Q: The target is a YdhG-like domain-containing protein from Actinomycetota, possibly a single domain of it: MTSAPNSSSASTSFSTVSKQRHGEMTDDMTVDEYLENAPEPHRTTLCQIRESLRNILPEATEGLSYGVPAFMIDGTPVAGYAYFKNHCGFYPHSGSVLASVADELADYDWAKGTLRFPIDAPLPHSLLARLVEARTKQMGT

The starting design is an 87-residue minibinder: EEEDVEKEIELLEDFIEKIENLLEEYDNGEISADEIDDKFFELLPVYEELVDYWEKNGGKYSLEEIEELIKKIRKMLYEMMKKIREQ

Computed backbone of the complex, before any changes:
Amino acid sequence: MTSAPNSSSASTSFSTVSKQRHGEMTDDMTVDEYLENAPEPHRTTLCQIRESLRNILPEATEGLSYGVPAFMIDGTPVAGYAYFKNHCGFYPHSGSVLASVADELADYDWAKGTLRFPIDAPLPHSLLARLVEARTKQMGT
Amino acid sequence: EEEDVEKEIELLEDFIEKIENLLEEYDNGEISADEIDDKFFELLPVYEELVDYWEKNGGKYSLEEIEELIKKIRKMLYEMMKKIREQ
């Protein structure tokens, strides 16, 4: 006896198109569910990222932005993260934040909007705090 | 007023073209999964700025045209992220 073989994906797509914020409503999945679906060691690593970000951004809300977790200030994403098979990603939602702290990123693979880190080695709390500070400074917060 | 709407439409249409070109490059195998992940998260802040601008000035847009362009871009970004997750 299967309760929901289906229907969910098509209906959800229409629902999310009618809600026009930064991808907050693209999926009904929660951040908790995203992390529950992650394999180990990614799940433990990303849970540590999430806990660090909660401490850095105690008043931010959490949700999925285009299918990946994000912390948001007034609906605007400021820190996102995701798992992939062979790495995890951190996203400052800015094309310039990572370049502004490049001296501290020598051990990491990164691009304008993406900082990659190992599936079993979370980004340090102090680096996350620096990245968030750089992002919120650009926002004028 | 009408110039602000026309400018916003132009910016949104230019952004759509950027996404279409990137999706075509990915579908043709011209860029890798890592490269499209990089490009997606490079483009996402640009879109977020366009939406934030419009929300702050939203009293001027009762026009369905801008809402339709935003919905189209949102769908395109979702499809791009879906492709990334399939890797």
């Amino acid at each position: 006896m299967t309760s929901a073989p289906n229907s969910s994906s098509a209906s959800t797509s229409f629902s999310t198109v009618s809600k026009q914020r930064h991808g907050e409503m693209t999926d009904d999945m929660t951040v908790d569910e995203y992390l529950e679906n992650a394999p180990e060691p990614h799940r433990t690593t990303l849970c540590q990222i999430r806990e660090s970000l909660r401490n850095i951004l105690p008043e931010a809300t959490e949700g999925l932005s285009y299918g990946v977790p994000a912390f948001m200030i007034d609906g605007t994403p400021v820190a996102g993260y995701a798992y992939f098979k062979n790495h995890c990603g951190f996203y400052p939602h800015s094309g310039s934040v990572l370049a502004s702290v490049a001296d501290e990123l020598a051990d990491y693979d990164w691009a304008k909007g993406t900082l990659r880190f190992p599936i079993d080695a979370p980004l340090p709390h102090s680096l996350l705090a620096r990245l968030v500070e750089a992002r919120t400074k650009q926002m004028g917060t | 007023e009408e110039e602000d709407v026309e400018k916003e439409i132009e910016l949104l249409e230019d952004f759509i073209e950027k996404i279409e070109n990137l999706l075509e490059e990915y579908d043709n195998g011209e860029i890798s999964a890592d490269e499209i992940d990089d490009k997606f998260f490079e483009l996402l802040p640009v879109y977020e700025e366009l939406v934030d601008y419009w929300e702050k000035n939203g009293g001027k847009y009762s026009l369905e045209e801008i809402e339709e362009l935003i919905k189209k871009i949102r769908k395109m970004l979702y499809e791009m992220m879906k492709k990334i997750r399939e890797q």

Where do they meet?

A: The binder uses its second and third helices. They face a loop-rich target surface that offers aromatic rings (Tyr66, Phe84, Tyr91), histidines (His22, His93) and positive charges (Arg21, Lys112, Arg116). All structures and binding outcomes here are computed predictions, not measurements. Each design is compared with the best so far, called the reference.

Q: Were the binder to carry L77M, how would it fare against the reference?

A: Likely on par. On helix 3, methionine rests against the target's Tyr66 as leucine does, so either greasy side chain seems adequate. The binder's Arg74 and Met81 lose some contacts at no apparent cost. The starting design remains the reference.

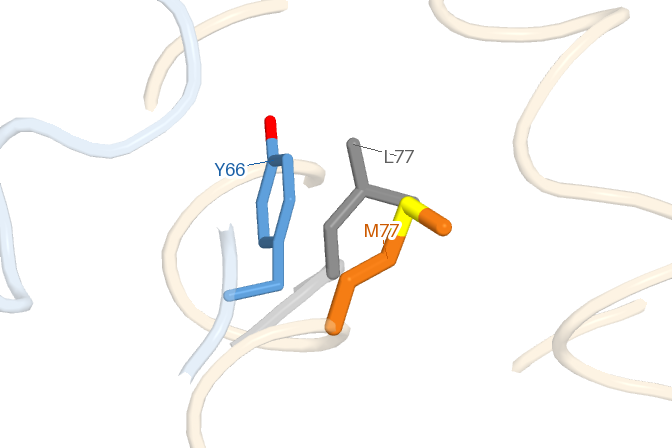
L77M beside the target's Tyr66, with the old side chain gray, the new one orange and target residues blue. Only one of the repeated predictions is pictured each time, with dashes for its possible hydrogen bonds; the description keeps to bonds found in a majority of the models.

Q: What happens to binding with E48Q+I84E?

A: It probably deteriorates, and no reliable pose emerges. In the reference, Glu48 on helix 2 lies against the target's His22 and Pro77 and hydrogen-bonds to its His93, while Ile84 on helix 3 meets the target's Phe84. One mutation removes a charge and the other puts one beside an aromatic ring; either could be responsible.

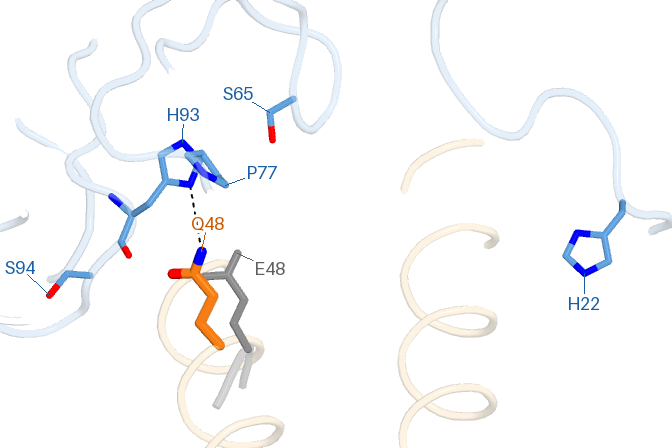
E48Q with the target's His22, Pro77 and His93.

Q: Say we put D38N+E42I into the binder. Gain, loss or no real change?

A: A large predicted loss, with no dependable placement on the target. The binder's Asp38 and Glu42, a turn apart on helix 2, form salt bridges to the target's Arg116 and Lys112 respectively. Removing both charges may leave that positive patch poorly matched.

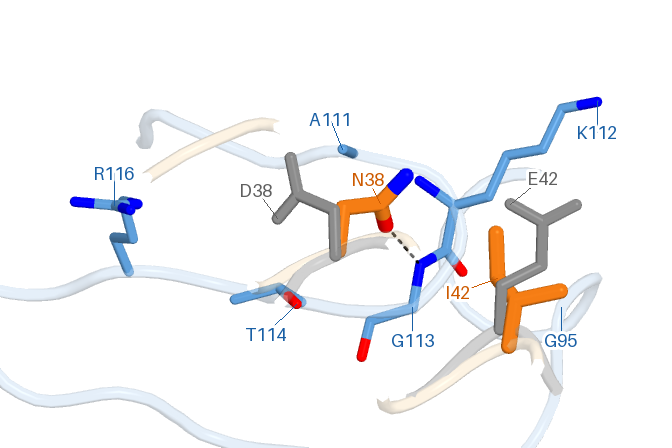
D38N and E42I near the target's Ala111, Lys112 and Arg116.

Q: Does D38N+E55D make a better or a worse binder?

A: A better one, as modelled, and it becomes the reference. Asn38 hydrogen-bonds to the target's Arg116 in place of the salt bridge, and the shorter Asp55 still pairs with the target's Arg21. The binder's Asp37 gains a hydrogen bond to the target's His87, although Glu42 loses its bridge to Lys112. Neither mutation can take sole credit, but the previous loss now looks more attributable to E42I.

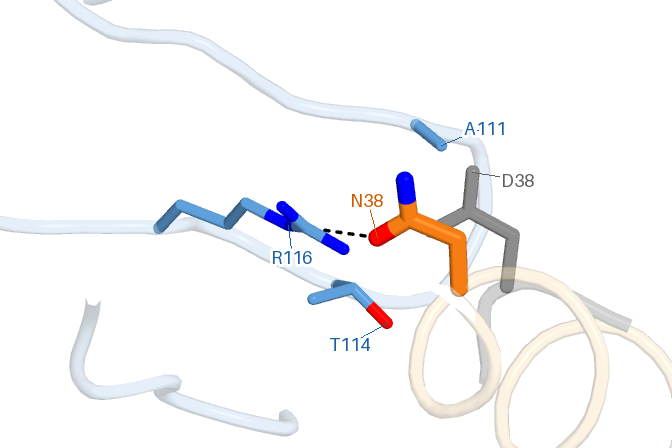
D38N with the target's Ala111, Thr114 and Arg116.

Q: Is binding enhanced by V51E?

A: No, it is predicted to be essentially unaltered. Val51 on helix 2 leans on the target's Arg21, whereas glutamate hydrogen-bonds to the backbone of the target's His22. The binder shifts, gaining some contacts and shedding others in what looks like an even trade. Valine stays.

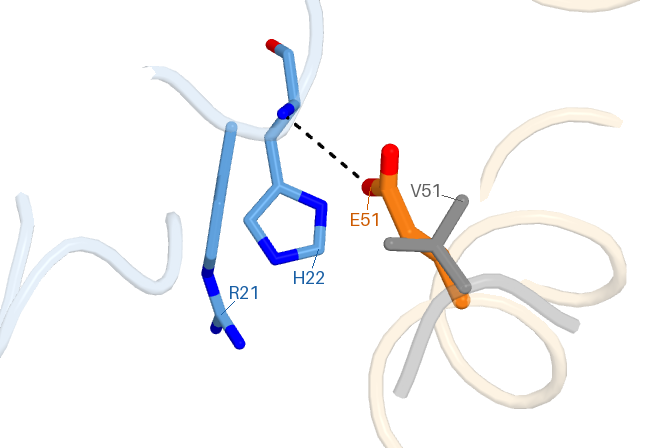
V51E beside the target's Arg21 and His22.

Q: How would E35A+D37Q+F41M fare against the reference?

A: Likely worse. All three lie on helix 2. Glu35 only grazes the target's Arg116, and Met41 retains phenylalanine's contacts with the target's Val68 and Tyr91. Gln37 still meets the target's Phe84 but lacks aspartate's bonds to His87 and Arg116, and the binder's Asp34 and Asn38 also let go of that arginine. This weakened polar network is a plausible cause, though no mutation is isolated.

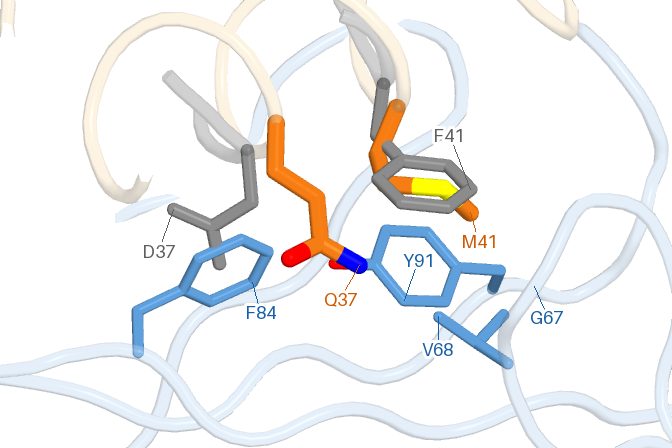
D37Q and F41M near the target's Val68, Phe84 and Tyr91, with the old binder laid onto the new pose.

Q: What does L44N do to binding?

A: It probably deteriorates sharply, and the pose becomes uncertain. Leu44, in the middle of helix 2, sits against the target's Tyr66. Asparagine's polar amide is a poor substitute for hydrocarbon next to a ring, which suggests that this position needs a nonpolar side chain.

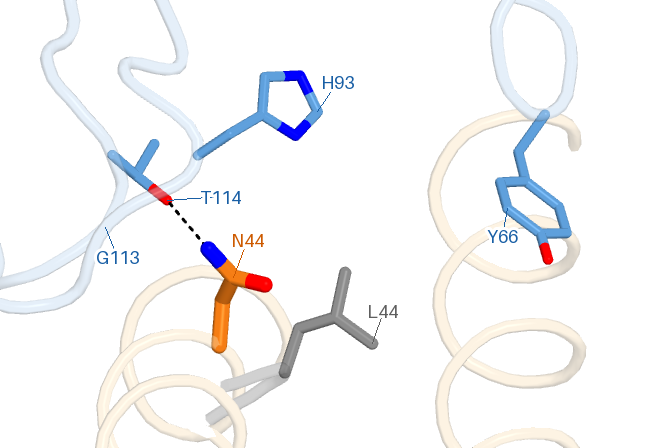
L44N with the target's Tyr66 and His93.

Q: Say we introduce D34Y+P45S. Gain, loss or no real change?

A: A predicted loss, without a trustworthy pose. In the reference, Asp34 makes a backbone hydrogen bond with the target's Arg116, and Pro45 nestles against the target's Ser94 and Gly95. Tyrosine brings bulk and removes a charge, while serine gives up proline's rigid ring. Their effects cannot be separated.

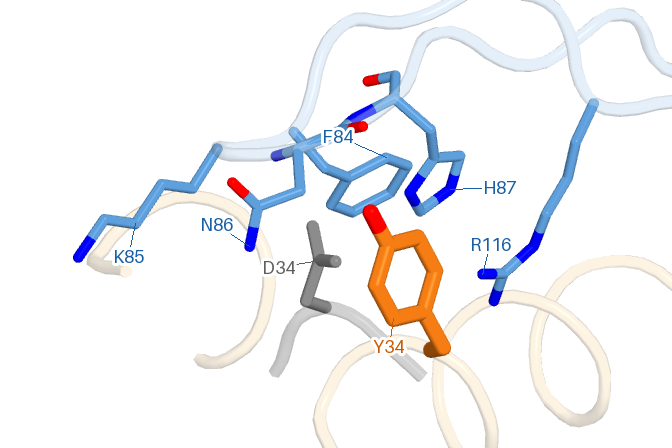
D34Y near the target's Phe84, His87 and Arg116, with the variant laid onto the earlier design's pose.

Q: Is the binder better or worse with F41I+E48R?

A: Much worse in the prediction, which finds no convincing pose. Phe41 normally contacts the target's Val68 and Tyr91, and Glu48 sits among the target's His22, Tyr66 and His93. Isoleucine may cover less of the first patch, and a long, positive arginine may suit the histidines poorly, but neither is tested alone.

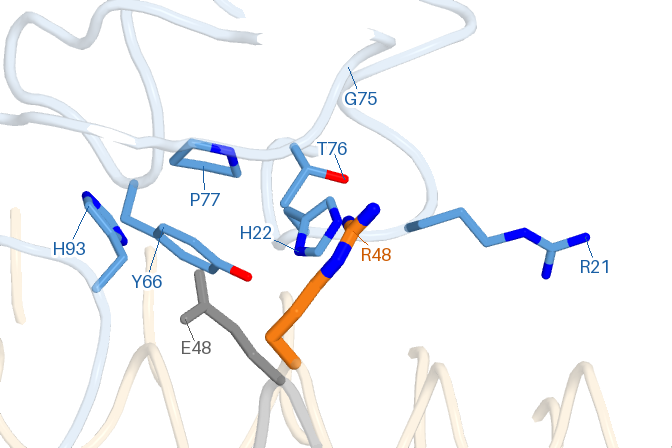
E48R among the target's His22, Tyr66 and His93, with the variant laid onto the earlier design's pose.

Q: Does E42W enhance binding?

A: No, predicted binding is greatly diminished, and the binder has no well-defined position. Glu42 only brushes the target's Lys112 in the reference, so its contacts hardly explain so large a drop. Together with the design containing E42I, this suggests that a hydrophobic side chain is unwelcome beside that lysine.

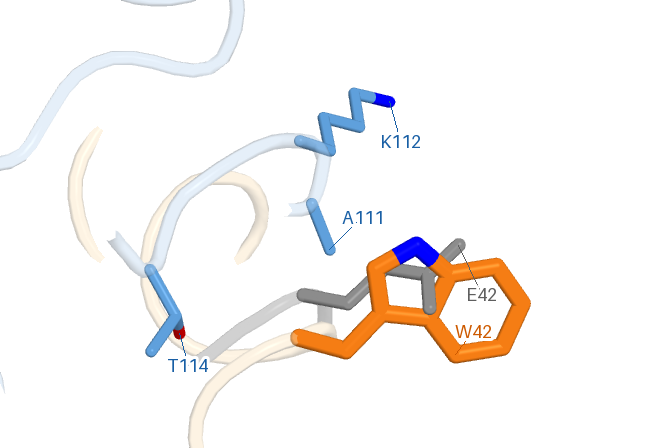
E42W near the target's Ala111, Lys112 and Thr114.

Q: Were the binder to carry L44M+D55Q, how would it compare?

A: Likely worse than the reference, with the pose left in doubt. Methionine keeps position 44 nonpolar but is more flexible than the leucine that meets the target's Tyr66. Glutamine cannot reproduce Asp55's salt bridge to the target's Arg21. Either could contribute.

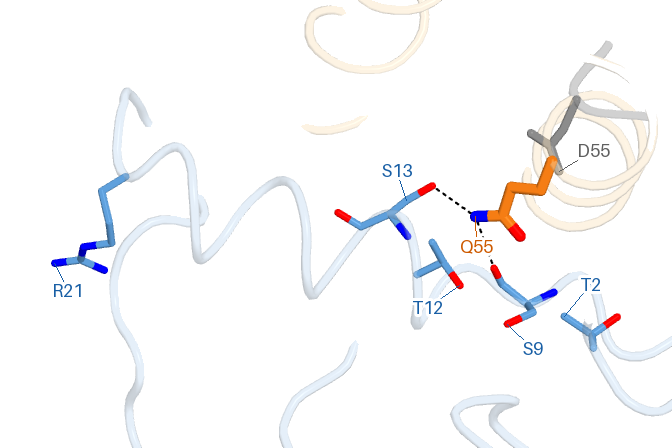
D55Q with the target's Ser9, Thr12, Ser13 and Arg21.

Q: What happens to binding with V51L+D55S?

A: It probably deteriorates. Leu51 gives up valine's contact with the target's Arg21 and only skims its His22 and Tyr66. Ser55 has no lasting partner where aspartate bridges to Arg21. Both designs that neutralize position 55 fall behind, which hints that its charge matters, though each carries another mutation.

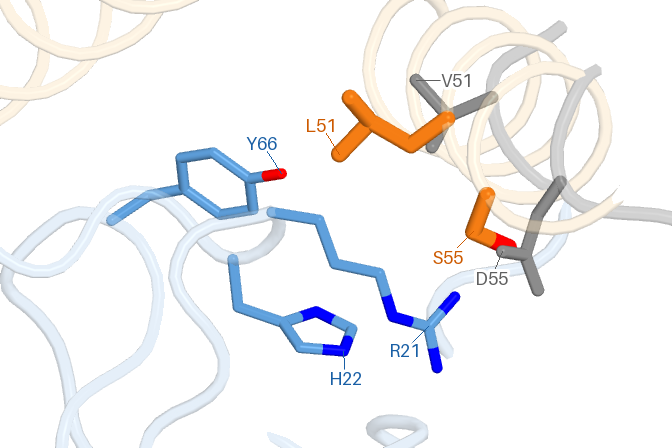
V51L and D55S near the target's Arg21, His22 and Tyr66.

Q: Say we engineer in D37W. Gain, loss or no real change?

A: No real change is expected. Tryptophan keeps the contact with the target's Phe84 but forfeits the bonds to its His87 and Arg116. The binder repositions, with its Asn38 now bonding to the target's His87 and its Phe41 reaching Tyr66. Those contacts may compensate, so an acid at position 37 does not appear indispensable. The reference is unchanged.

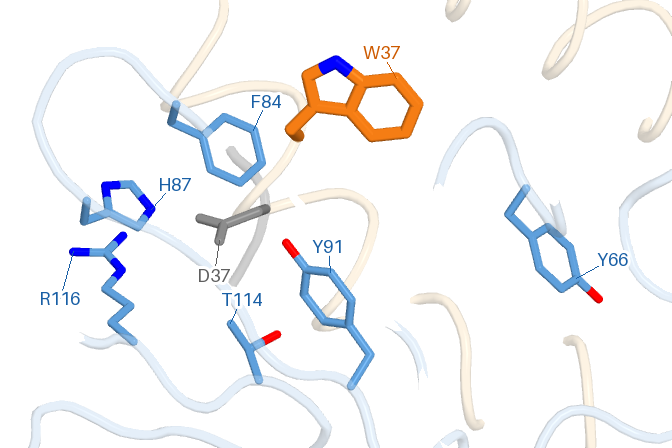
D37W with the target's Phe84, His87, Tyr91 and Arg116.

Q: Does D34H+E48M+L77F give a better or a worse binder?

A: A worse one, by prediction. His34 adds side-chain hydrogen bonds to the target's Asp109 and Arg116, and Phe77 keeps leucine's contact with the target's Tyr66. Met48, however, meets the target's Pro77 instead of His22, Tyr66 and His93. The pose moves, and the binder's Asp37 leaves the target's Phe84 and His87. The losses seem to outweigh the new bonds, with no single mutation clearly to blame.

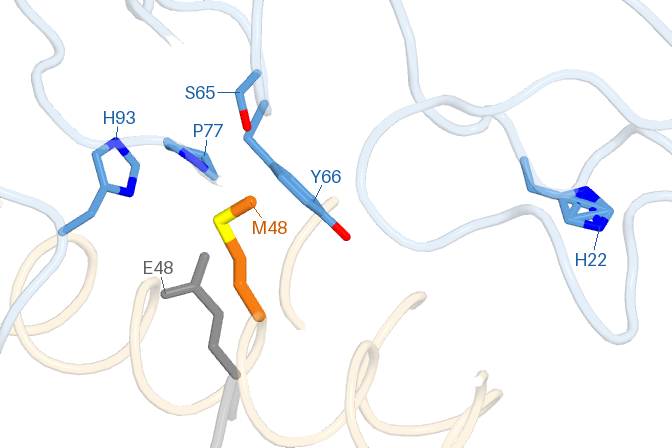
E48M among the target's His22, Tyr66, Pro77 and His93.

Q: Is binding enhanced by L44I?

A: Yes, greatly enhanced in the prediction, making this the new reference. Isoleucine meets the target's Tyr66 just as leucine does, so the partner alone does not explain the gain. Elsewhere, the binder's Glu48 gains a hydrogen bond to that tyrosine, its Asp37 reaches the target's Tyr91, and its Glu35 makes a backbone bond with the target's Arg116. Branching closer to the backbone may let helix 2 seat more snugly.

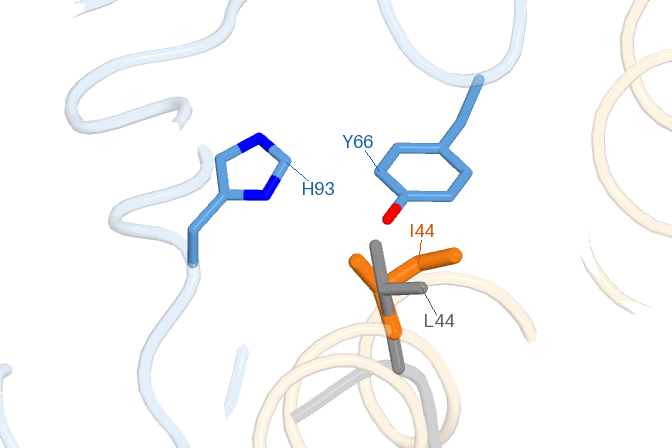
L44I beside the target's Tyr66 and His93.

Q: How would L77M+R85E fare against this reference?

A: Likely far worse. Met77 still touches the target's Tyr66. Arg85, near the end of helix 3, forms a salt bridge with the target's Asp28, bonds to its Gly67 backbone and lies against its Met29 and Tyr34. Glutamate retains only a faint touch on that tyrosine. Since L77M alone is about neutral in the starting design, the charge reversal is the likelier cause.

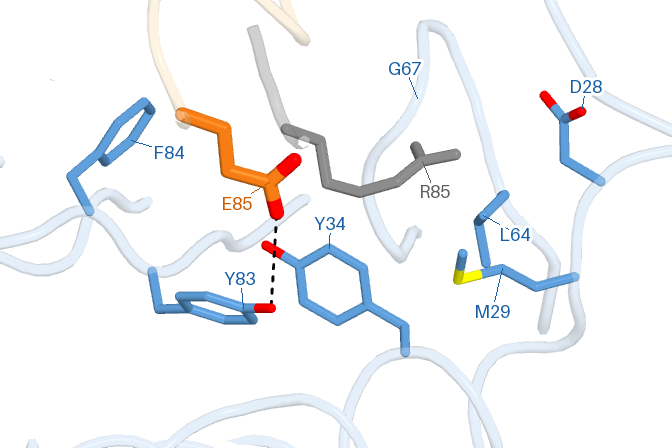
R85E near the target's Asp28, Met29, Tyr34 and Gly67.

Q: What happens to binding with D37E+E48N+R74E?

A: It probably improves, and this design becomes the reference. Glu37 preserves aspartate's bonds to the target's His87, Tyr91 and Arg116. Asn48 keeps only the contact with the target's His22, so glutamate's bonds to Tyr66 and His93 are dispensable here. On helix 3, Glu74 trades arginine's hold on the target's Gln20 for hydrogen bonds to Tyr66 and the backbone of His22 and Gly23, and lies against Arg21. The pose shifts, and the binder's Asp34 gains a salt bridge to the target's Arg116. An acid plausibly suits Arg21's surroundings better than another arginine, but the gain belongs to the three mutations together.

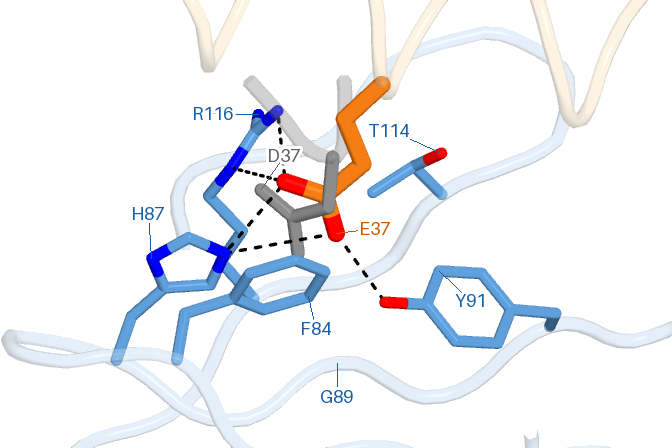
D37E with the target's Phe84, His87, Tyr91 and Arg116.

Q: Say we add E2N+Y47F+E65R. Gain, loss or no real change?

A: No real change is predicted. Position 2 on helix 1 and position 65 on helix 3 have no persistent target contact before or after, and either ring at position 47 only grazes the target's Tyr66. Such peripheral positions presumably have little influence, and the mutations are not kept.

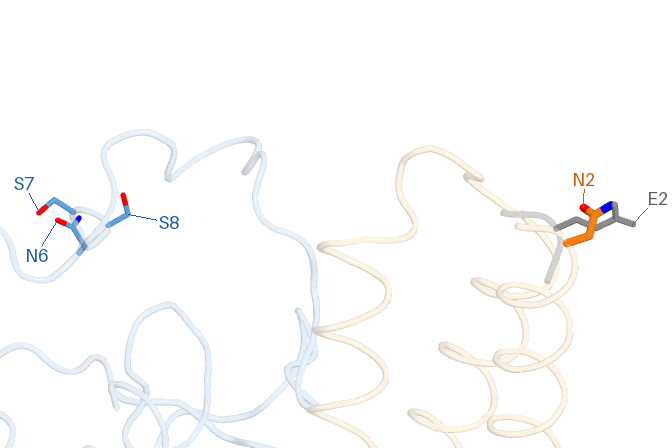
E2N with the target's Asn6, Ser7 and Ser8.

Q: Which design comes out best overall?

A: The one carrying D37E+D38N+L44I+E48N+E55D+R74E. Its modelled interface is confident, and it is predicted to bind far better than the start. Its sequence is: EEEDVEKEIELLEDFIEKIENLLEEYDNGEISADEIENKFFELIPVYNELVDYWDKNGGKYSLEEIEELIKKIEKMLYEMMKKIREQ

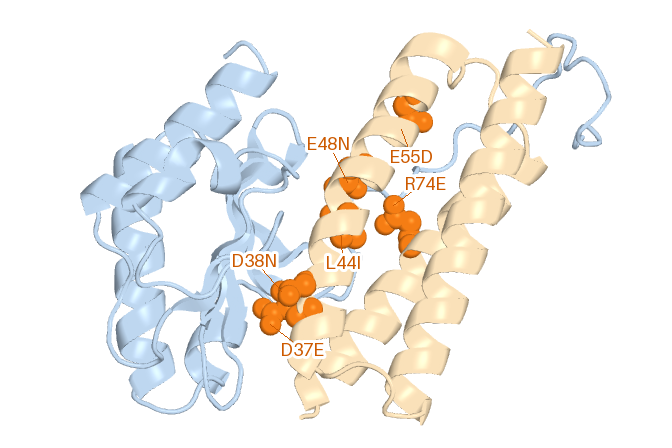
The final complex, with the target pale blue, the binder pale orange and the side chains that differ from the start as orange spheres.

Q: What does this target want from a binder?

A: The predictions favor a nonpolar center flanked by acidic and polar side chains. The binder's Phe40, Ile44, Leu77, Tyr78 and Met81 gather around the target's Tyr66, while its Phe41 meets the target's Tyr91 and its Ile84 the target's Phe84. Isoleucine at position 44 is the clearest single gain, whereas position 77 accepts leucine or methionine.

On one flank, the favored design sets Asp34, Glu37 and Asn38 against the target's Arg116, and Glu42 against its Lys112. On the other, Asp55 and Glu67 pair with the target's Arg21, while Asn48, Asp52 and Glu74 engage its His22. The support for most of these comes from contacts or combined mutations, so it is less certain.

The predictions argue against asparagine at position 44 and a bulky hydrophobe at 42. More tentatively, they disfavor neutralizing position 55 or replacing the binder's Arg85 with an acid, which would face the target's Asp28.